Target, immunity protein 53 of a polymorphic toxin system from Actinomycetes (possibly a single domain): MIRFDLAEFAAAVHRCAPRWERAGIRWTLTFGPEYDKPAAWVDCETGDSTGHLIVWTSGEAELDTADLTTGIVHPTHYDLTGPQELHTCLDELTNRLTGTV

Starting antibody Fv, VH and VL: VH: DVQLQESGPSLVKPSQTLSLTCSVTGDSTKVYLVSWIRKFPGNRLEYMGYVNNLGKTYYNPSLKSRISITRDTSKNQYYLDLNSVTTEDTATYYCANDLNFYWGQGTLVTVSA VL: DIVLTQSPATLSVTPGNSVSLSCRASQSIGYDLHWYQQKSHESPRLLIKFASILESGIPSRFSGSGSGTDFTLSINSVETEDFGMYFCQQLLKDPSTFGGGTKLEIK

Modelled complex:
């Protein structure tokens, strides 16, 4: 129905970044290839955990977080309908990195 | 979960240093940032500064060089020092975690001769 | 510093009625606007984060809206436990700043 705008994902990531940087969380935003089903993703890293949130132009998103001390991975799938839901995904990423579920 | 709790004296004389401790209980390995916030009489809130898990600090310019925020990771404690206090520093002091929006219960500090 | 201006300063309401509280930022903060309730002798309680995300455990009668510079907290059918102070906060730029608060009181 609606093709999801990866620039809006990037903007949402940049709005979260000051909070991550203040807390000493490292982050990287990556855009994938511009063919077929384009995607962008943010990787976050603490001393204790990692997080990966990928968003496709289809509106699909996947959040994967890992606790580096236990090796436990928590995958979550989203079907985004608009840019407001990006903040929900990014808040969940942040909470999982810090152990607040 | 994580709990933050402020402790320290409730009364400080002018010109002294106000010293408070924020004690972290629960999974302290997940506390990546501790900030200090104060609420004045009249309900005005002021963000004082923070220290993060890498030891980096930020201090609100409004407090100039009077503020110091430090940590002792072996004790899971974070410290606020505010030098040369006046009666205008009377406030309820909170430690908080901005990343996850947690606040301590707060401690009232009165600066009075 | 980013100034957050809350209005009204005091809002008197009869329980069961609905209210809206305003927070206006001096420059765009996107969605980085968070709402707290604070009752006497308590710490602030997070209600809404990122303008519109309801915190877990907060009643659904609370909702938030807005982006950029203009933000609204709405309370549908105010209950007696809702009276107290309400603050907005931005965490986009250092120093973080708070609005002056709105006191919600019984009419």
């Amino acid at each position: 129905m609606i093709r999801f705008d990866l620039a809006e994902f990037a903007a949402a990531v940049h709005r979260c970044a000051p909070r991550w940087e203040r807390a000493g969380i490292r982050w990287t935003l990556t855009f994938g290839p511009e063919y077929d089903k384009p995607a962008a993703w943010v990787d976050c890293e603490t001393g204790d955990s990692t997080g990966h949130l990928i968003v496709w132009t289809s509106g699909e998103a996947e959040l994967d977080t890992a606790d580096l001390t236990t090796g436990i991975v928590h995958p979550t799938h989203y079907d985004l309908t608009g840019p407001q839901e990006l903040h929900t995904c990014l808040d969940e990423l942040t909470n999982r990195l810090t152990g607040t579920v | 979960d994580v709990q933050l709790q402020e402790s320290g004296p409730s009364l400080v004389k002018p010109s002294q240093t106000l010293s408070l401790t924020c004690s972290v209980t629960g999974d302290s390995t997940k506390v990546y940032l501790v900030s200090w916030i104060r609420k004045f009489p009249g309900n005005r809130l002021e963000y004082m500064g923070y220290v993060n898990n890498l030891g980096k600090t930020y201090y609100n310019p409004s407090l100039k060089s009077r503020i110091s925020i430090t940590r002792d990771t072996s004790k899971n404690q974070y410290y606020l020092d505010l030098n040369s206090v006046t009666t205008e520093d009377t406030a309820t002091y909170y430690c908080a975690n901005d990343l996850n929006f947690y606040w301590g219960q707060g401690t009232l500090v009165t600066v009075s001769a | 510093d980013i100034v957050l201006t809350q209005s009204p300063a005091t809002l008197s309401v009869t329980p069961g009625n609905s209210v809206s509280l305003s927070c206006r930022a001096s420059q765009s903060i996107g969605y980085d606007l968070h709402w707290y309730q604070q009752k006497s002798h308590e710490s602030p309680r997070l209600l809404i984060k990122f303008a519109s995300i309801l915190e877990s455990g907060i009643p659904s009668r609370f909702s938030g809206s807005g982006s950029g510079t203009d933000f609204t907290l709405s309370i549908n059918s105010v209950e007696t436990e809702d009276f107290g102070m309400y603050f907005c906060q931005q965490l986009l730029k250092d120093p973080s700043t708070f609005g002056g608060g709105t006191k919600l009181e019984i009419k």

The site comprised helical target residues from R15 to A23 and from H87 to T98, with neighbouring loops. Initially, VH CDR-H3 lay against both stretches, while VL D94 and K49 formed salt bridges with target R22 and D91, respectively. Numbering is sequential along each chain, and residues without a VH or VL label belong to the target. All structures and binding changes were computed, and none was checked by experiment.

In the first trial, VH Y32->F + V34->L strengthened predicted binding. Removing the tyrosine hydroxyl in CDR-H1 ended hydrogen bonds to T46 and D48, and the ring left A23 but stayed against T46 and T98. VH position 34 made no stable contact before or after. VL L92 gained a backbone hydrogen bond to R22, while VH K30 lost its salt bridge to D67. Neither substitution could be credited alone, and the pair became the current lead.

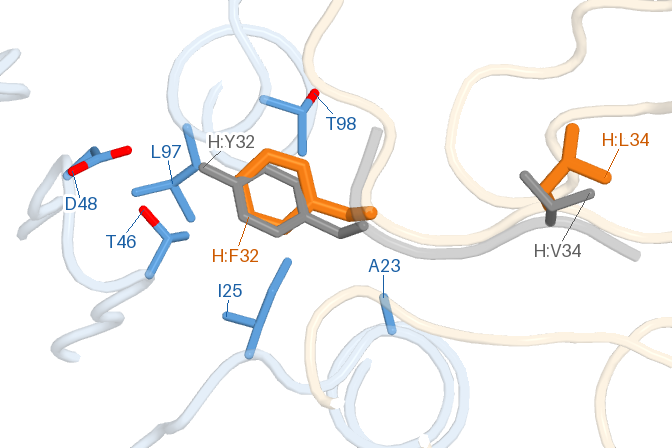
VH Y32->F + V34->L near target A23, T46, D48 and T98, with old side chains gray, new ones orange and target residues blue. Each close-up shows one of several predicted models, with close polar atoms joined by dashes; some don't hold up in repeat predictions, and the text doesn't count them.

VL Y31->S left predicted affinity essentially unchanged. The CDR-L1 tyrosine had rested against R15 and H87, whereas serine only grazed R15. VL F50 picked up contact with R15, perhaps compensating. The lead was retained.

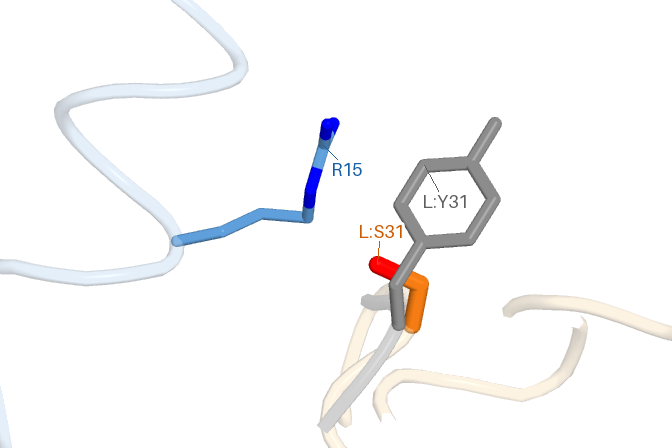
VL Y31->S beside target R15, with the old binder overlaid on the new pose.

With VL Y31->R + L92->V, the modelled interface deteriorated. Arginine brought a positive charge close to R15, and the CDR-L3 valine only brushed P18 and R22, without the earlier backbone hydrogen bond. Either change could have been responsible, and both were dropped.

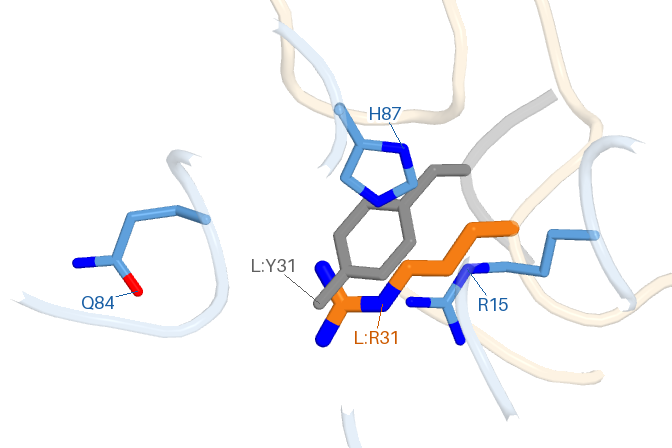
VL Y31->R near target R15, Q84 and H87.

VH N52->F made predicted binding much weaker. The CDR-H2 asparagine had hydrogen-bonded to the R22 backbone and lain against A23. The variant could not be placed reliably, but a bulky ring unable to make that bond plausibly suited this spot poorly.

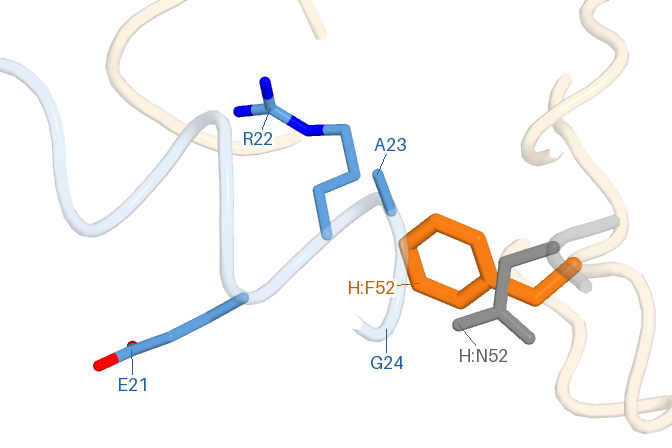
VH N52->F near target R22, A23 and G24, with the variant overlaid on the earlier pose.

VH L54->I had little effect on predicted affinity and was not adopted. This CDR-H2 position lost its contact with G24, while VH N100 gained one with T100.

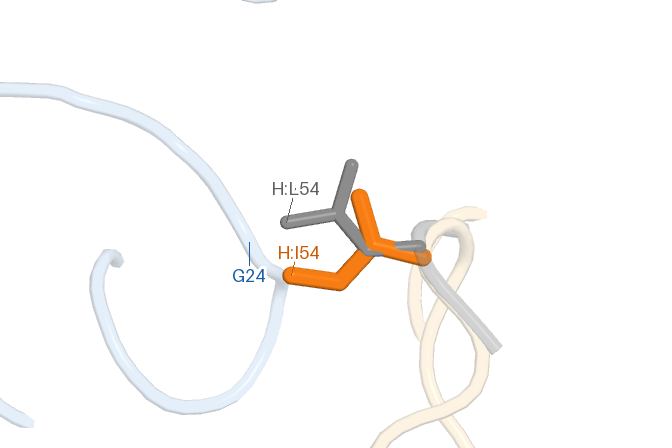
VH L54->I beside target G24.

Predicted affinity increased with VL L54->F. The CDR-L2 leucine had no persistent contact, whereas phenylalanine formed a backbone hydrogen bond to Q84. Elsewhere, VH L99 reached W20, VH F101 met R19 and VL F50 met R15, although some contacts with H87, D91 and T98 disappeared. Because a backbone bond needs no particular side chain, the ring may have acted by shifting how the Fv sat. This variant became the current lead.

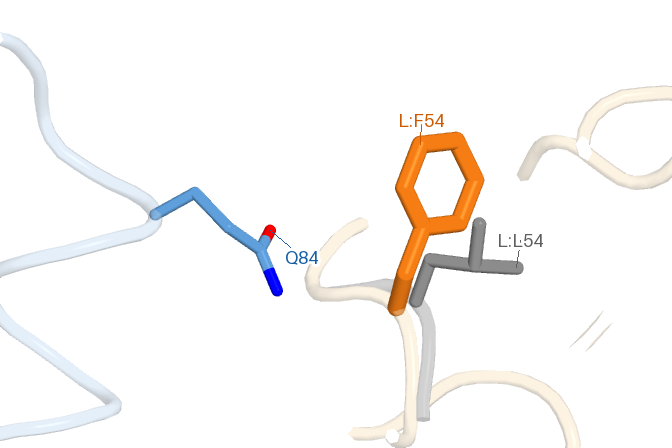
VL L54->F beside target Q84, with the old binder overlaid on the new pose.

VH L99->K sharply decreased predicted affinity. The CDR-H3 leucine had nestled among R19, W20, A23 and T94, and no dependable binding geometry emerged for lysine. Burying a positive charge in this largely nonpolar space beside R19 was probably costly.

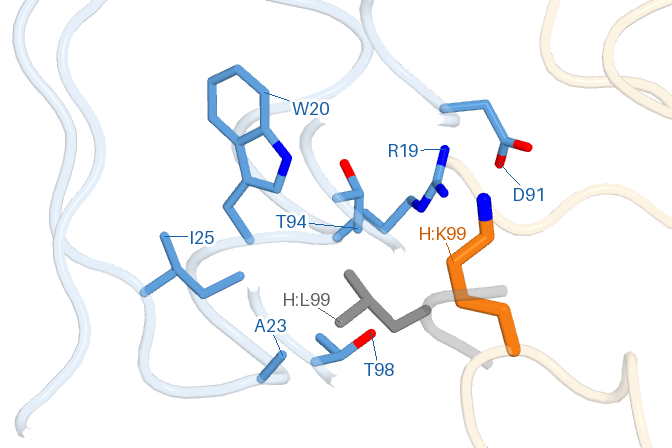
VH L99->K among target R19, W20, A23 and T94.

Predicted binding was weaker after VL I53->L. In CDR-L2, isoleucine had touched Q84 and H87, but leucine kept only H87. Earlier contacts with H87, D91 and T98 returned, while VH L99 lost W20 and A23, and VH F101 lost R19. Isoleucine's branching near the backbone may have better supported the lead's arrangement, and it was kept.

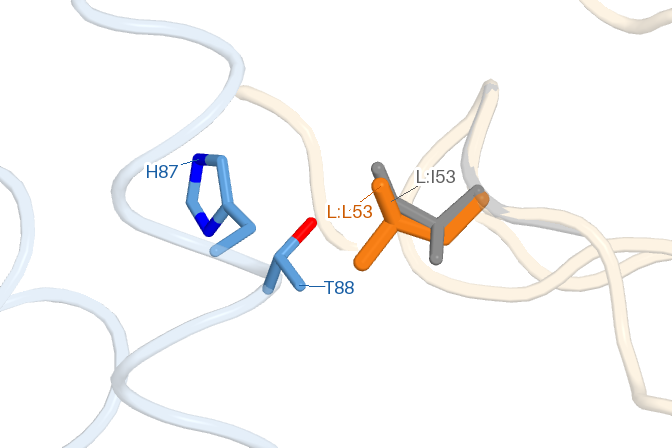
VL I53->L near target H87 and T88, with the old binder overlaid on the new pose.

The modelled interface deteriorated markedly with VH L99->F. The ring retained R19, A23 and T94, reached I25 and T98, and came with a backbone hydrogen bond to R19. However, contact with W20 was lost, as were those of VH L33 with A23 and VH N100 with N95. Despite its wider reach, phenylalanine seemed to fit less well than leucine.

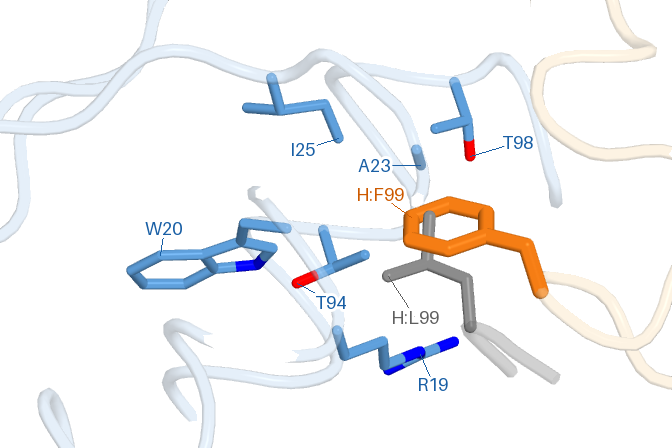
VH L99->F among target R19, W20, A23, I25, T94 and T98.

Repeated on the current lead, VH L54->I decreased predicted affinity and was set aside. Contact with G24 again vanished, this time with no gain elsewhere. That difference might explain why the substitution had been tolerated earlier, although the contacts did not settle it.

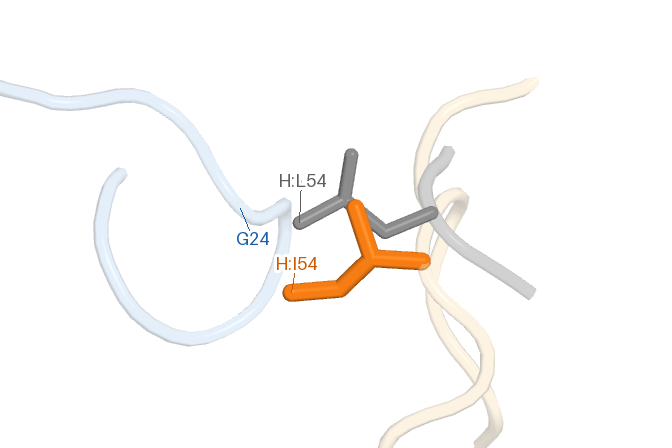
VH L54->I and target G24.

VL L91->Y improved the modelled interface. The CDR-L3 leucine had offered only a backbone hydrogen bond to R22. Tyrosine preserved it and lay against both R19 and R22, consistent with the favorable pairing of aromatic rings with arginine. R19 also gained contact with VH L33, a backbone hydrogen bond with VH D98 and a hydrogen bond with VL H34. These gains apparently outweighed the loss of VL F50 from R19 and of the bond between VH N100 and N95. The substitution was carried into the current lead.

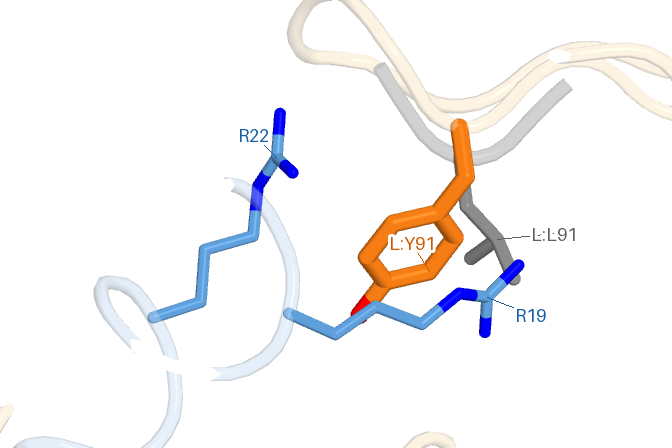
VL L91->Y with target R19 and R22.

Predicted binding stayed about level with VH T29->V. The CDR-H1 threonine had no lasting contact, and valine merely skimmed T98 and G99. A new backbone hydrogen bond between VH K30 and T98 brought no evident benefit, so the lead stood.

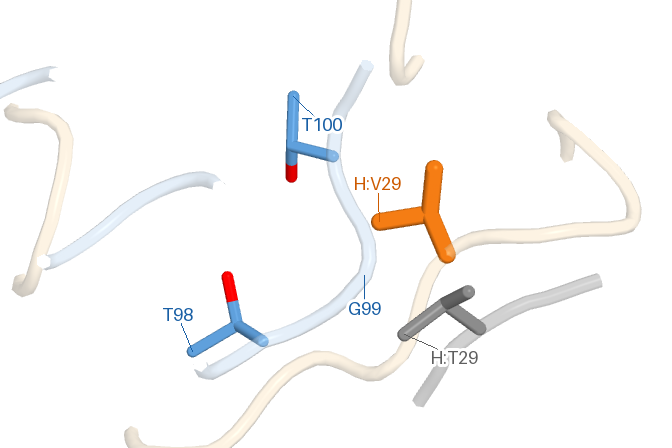
VH T29->V near target T98, G99 and T100.

The reversion VL F54->L greatly weakened predicted binding. Leucine kept the backbone hydrogen bond to Q84 but lost the packing that the ring now made against that residue, and VH L33 parted from R19. The side chain therefore appeared to matter beyond the backbone bond.

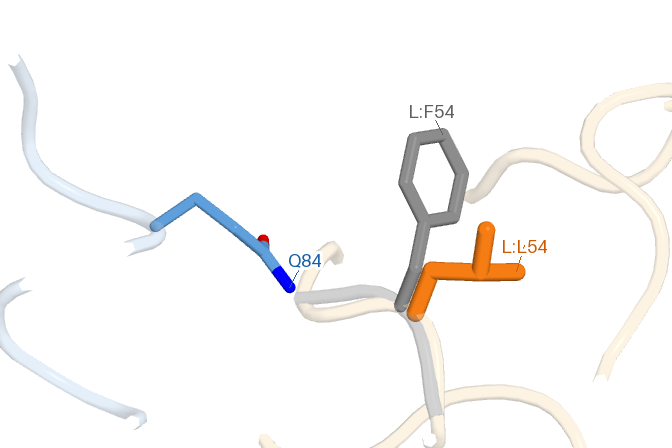
VL F54->L beside target Q84.

VL K49->D produced a large decrease in predicted affinity. Reversing this framework charge exchanged the salt bridge with D91 for one with R19 and placed the new carboxylate near that of D91. R19 also lost its contacts with VH L33 and VL H34. Repulsion and the disturbance around R19 likely outweighed the new ion pair.

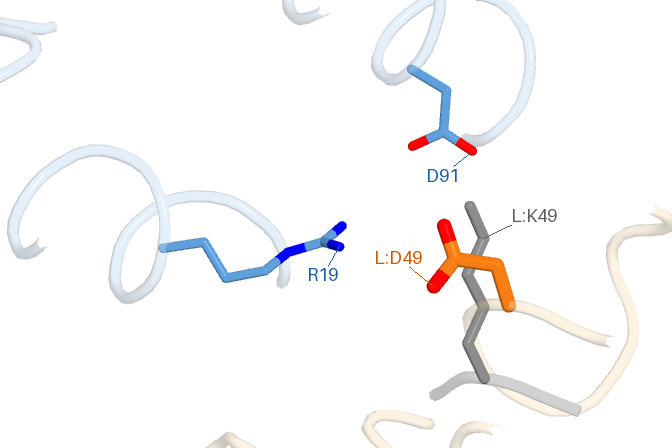
VL K49->D with target R19 and D91.

With VH L99->Y, predicted binding was far weaker. Tyrosine touched R19, A23 and T94 but, like phenylalanine, missed W20. VH L33 lost R19 and A23, and VL H34 lost its bond to R19. The two aromatic variants together suggested that a ring was too bulky or rigid here.

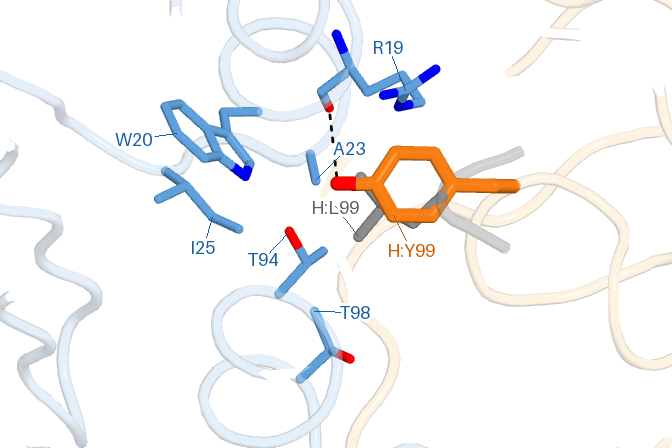
VH L99->Y among target R19, W20, A23 and T94.

VL F54->V caused the modelled interface to deteriorate substantially. As with leucine, the backbone bond to Q84 survived, while packing on Q84 and the contact between VH L33 and R19 did not. Both aliphatic residues may have been too small to replace the ring.

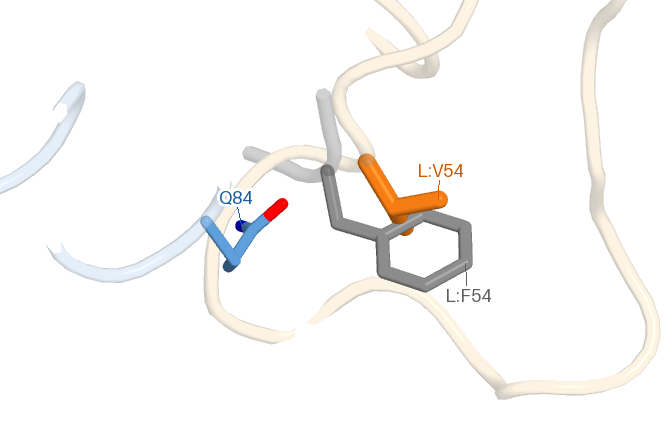
VL F54->V beside target Q84.

The best design overall carried VH Y32->F + V34->L and VL L54->F + L91->Y. Its interface was modelled with confidence, and its predicted binding was much stronger than that of the starting Fv.

Final VH and VL: VH: DVQLQESGPSLVKPSQTLSLTCSVTGDSTKVFLLSWIRKFPGNRLEYMGYVNNLGKTYYNPSLKSRISITRDTSKNQYYLDLNSVTTEDTATYYCANDLNFYWGQGTLVTVSA VL: DIVLTQSPATLSVTPGNSVSLSCRASQSIGYDLHWYQQKSHESPRLLIKFASIFESGIPSRFSGSGSGTDFTLSINSVETEDFGMYFCQQYLKDPSTFGGGTKLEIK

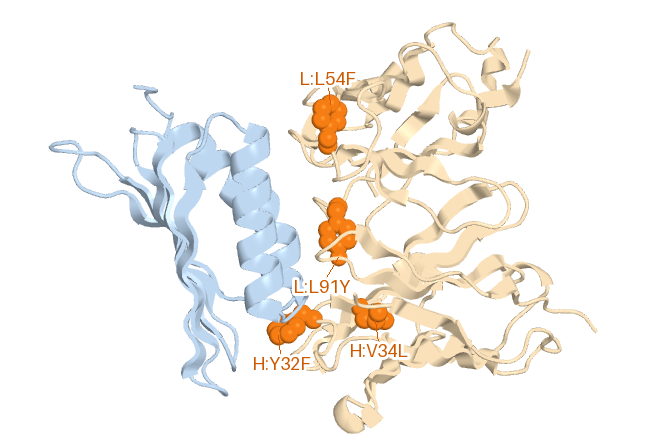
The final complex, with the target pale blue, the binder pale orange and side chains that differ from the start shown as orange spheres.

Overall, the predictions favored a binder that surrounded R19 and R22, with tyrosine at VL 91 against both, VL H34 hydrogen-bonded to R19 and VL D94 paired with R22. The space among R19, W20, A23 and T94 preferred leucine at VH 99, and the R22 backbone suited the small, polar VH N52. Along the other helical stretch, the models favored isoleucine at VL 53, phenylalanine at VL 54 against Q84, and a positive charge at VL 49 facing D91. Leucine was the safer choice at VH 54, and VH F32 and L34 were supported only as a pair. VH 29 tolerated valine and VL 31 tolerated serine. The predictions argued against lysine or aromatic rings at VH 99, a bulky ring at VH 52, smaller aliphatic residues at VL 54, an acid beside D91 and, less certainly, a positive charge beside R15.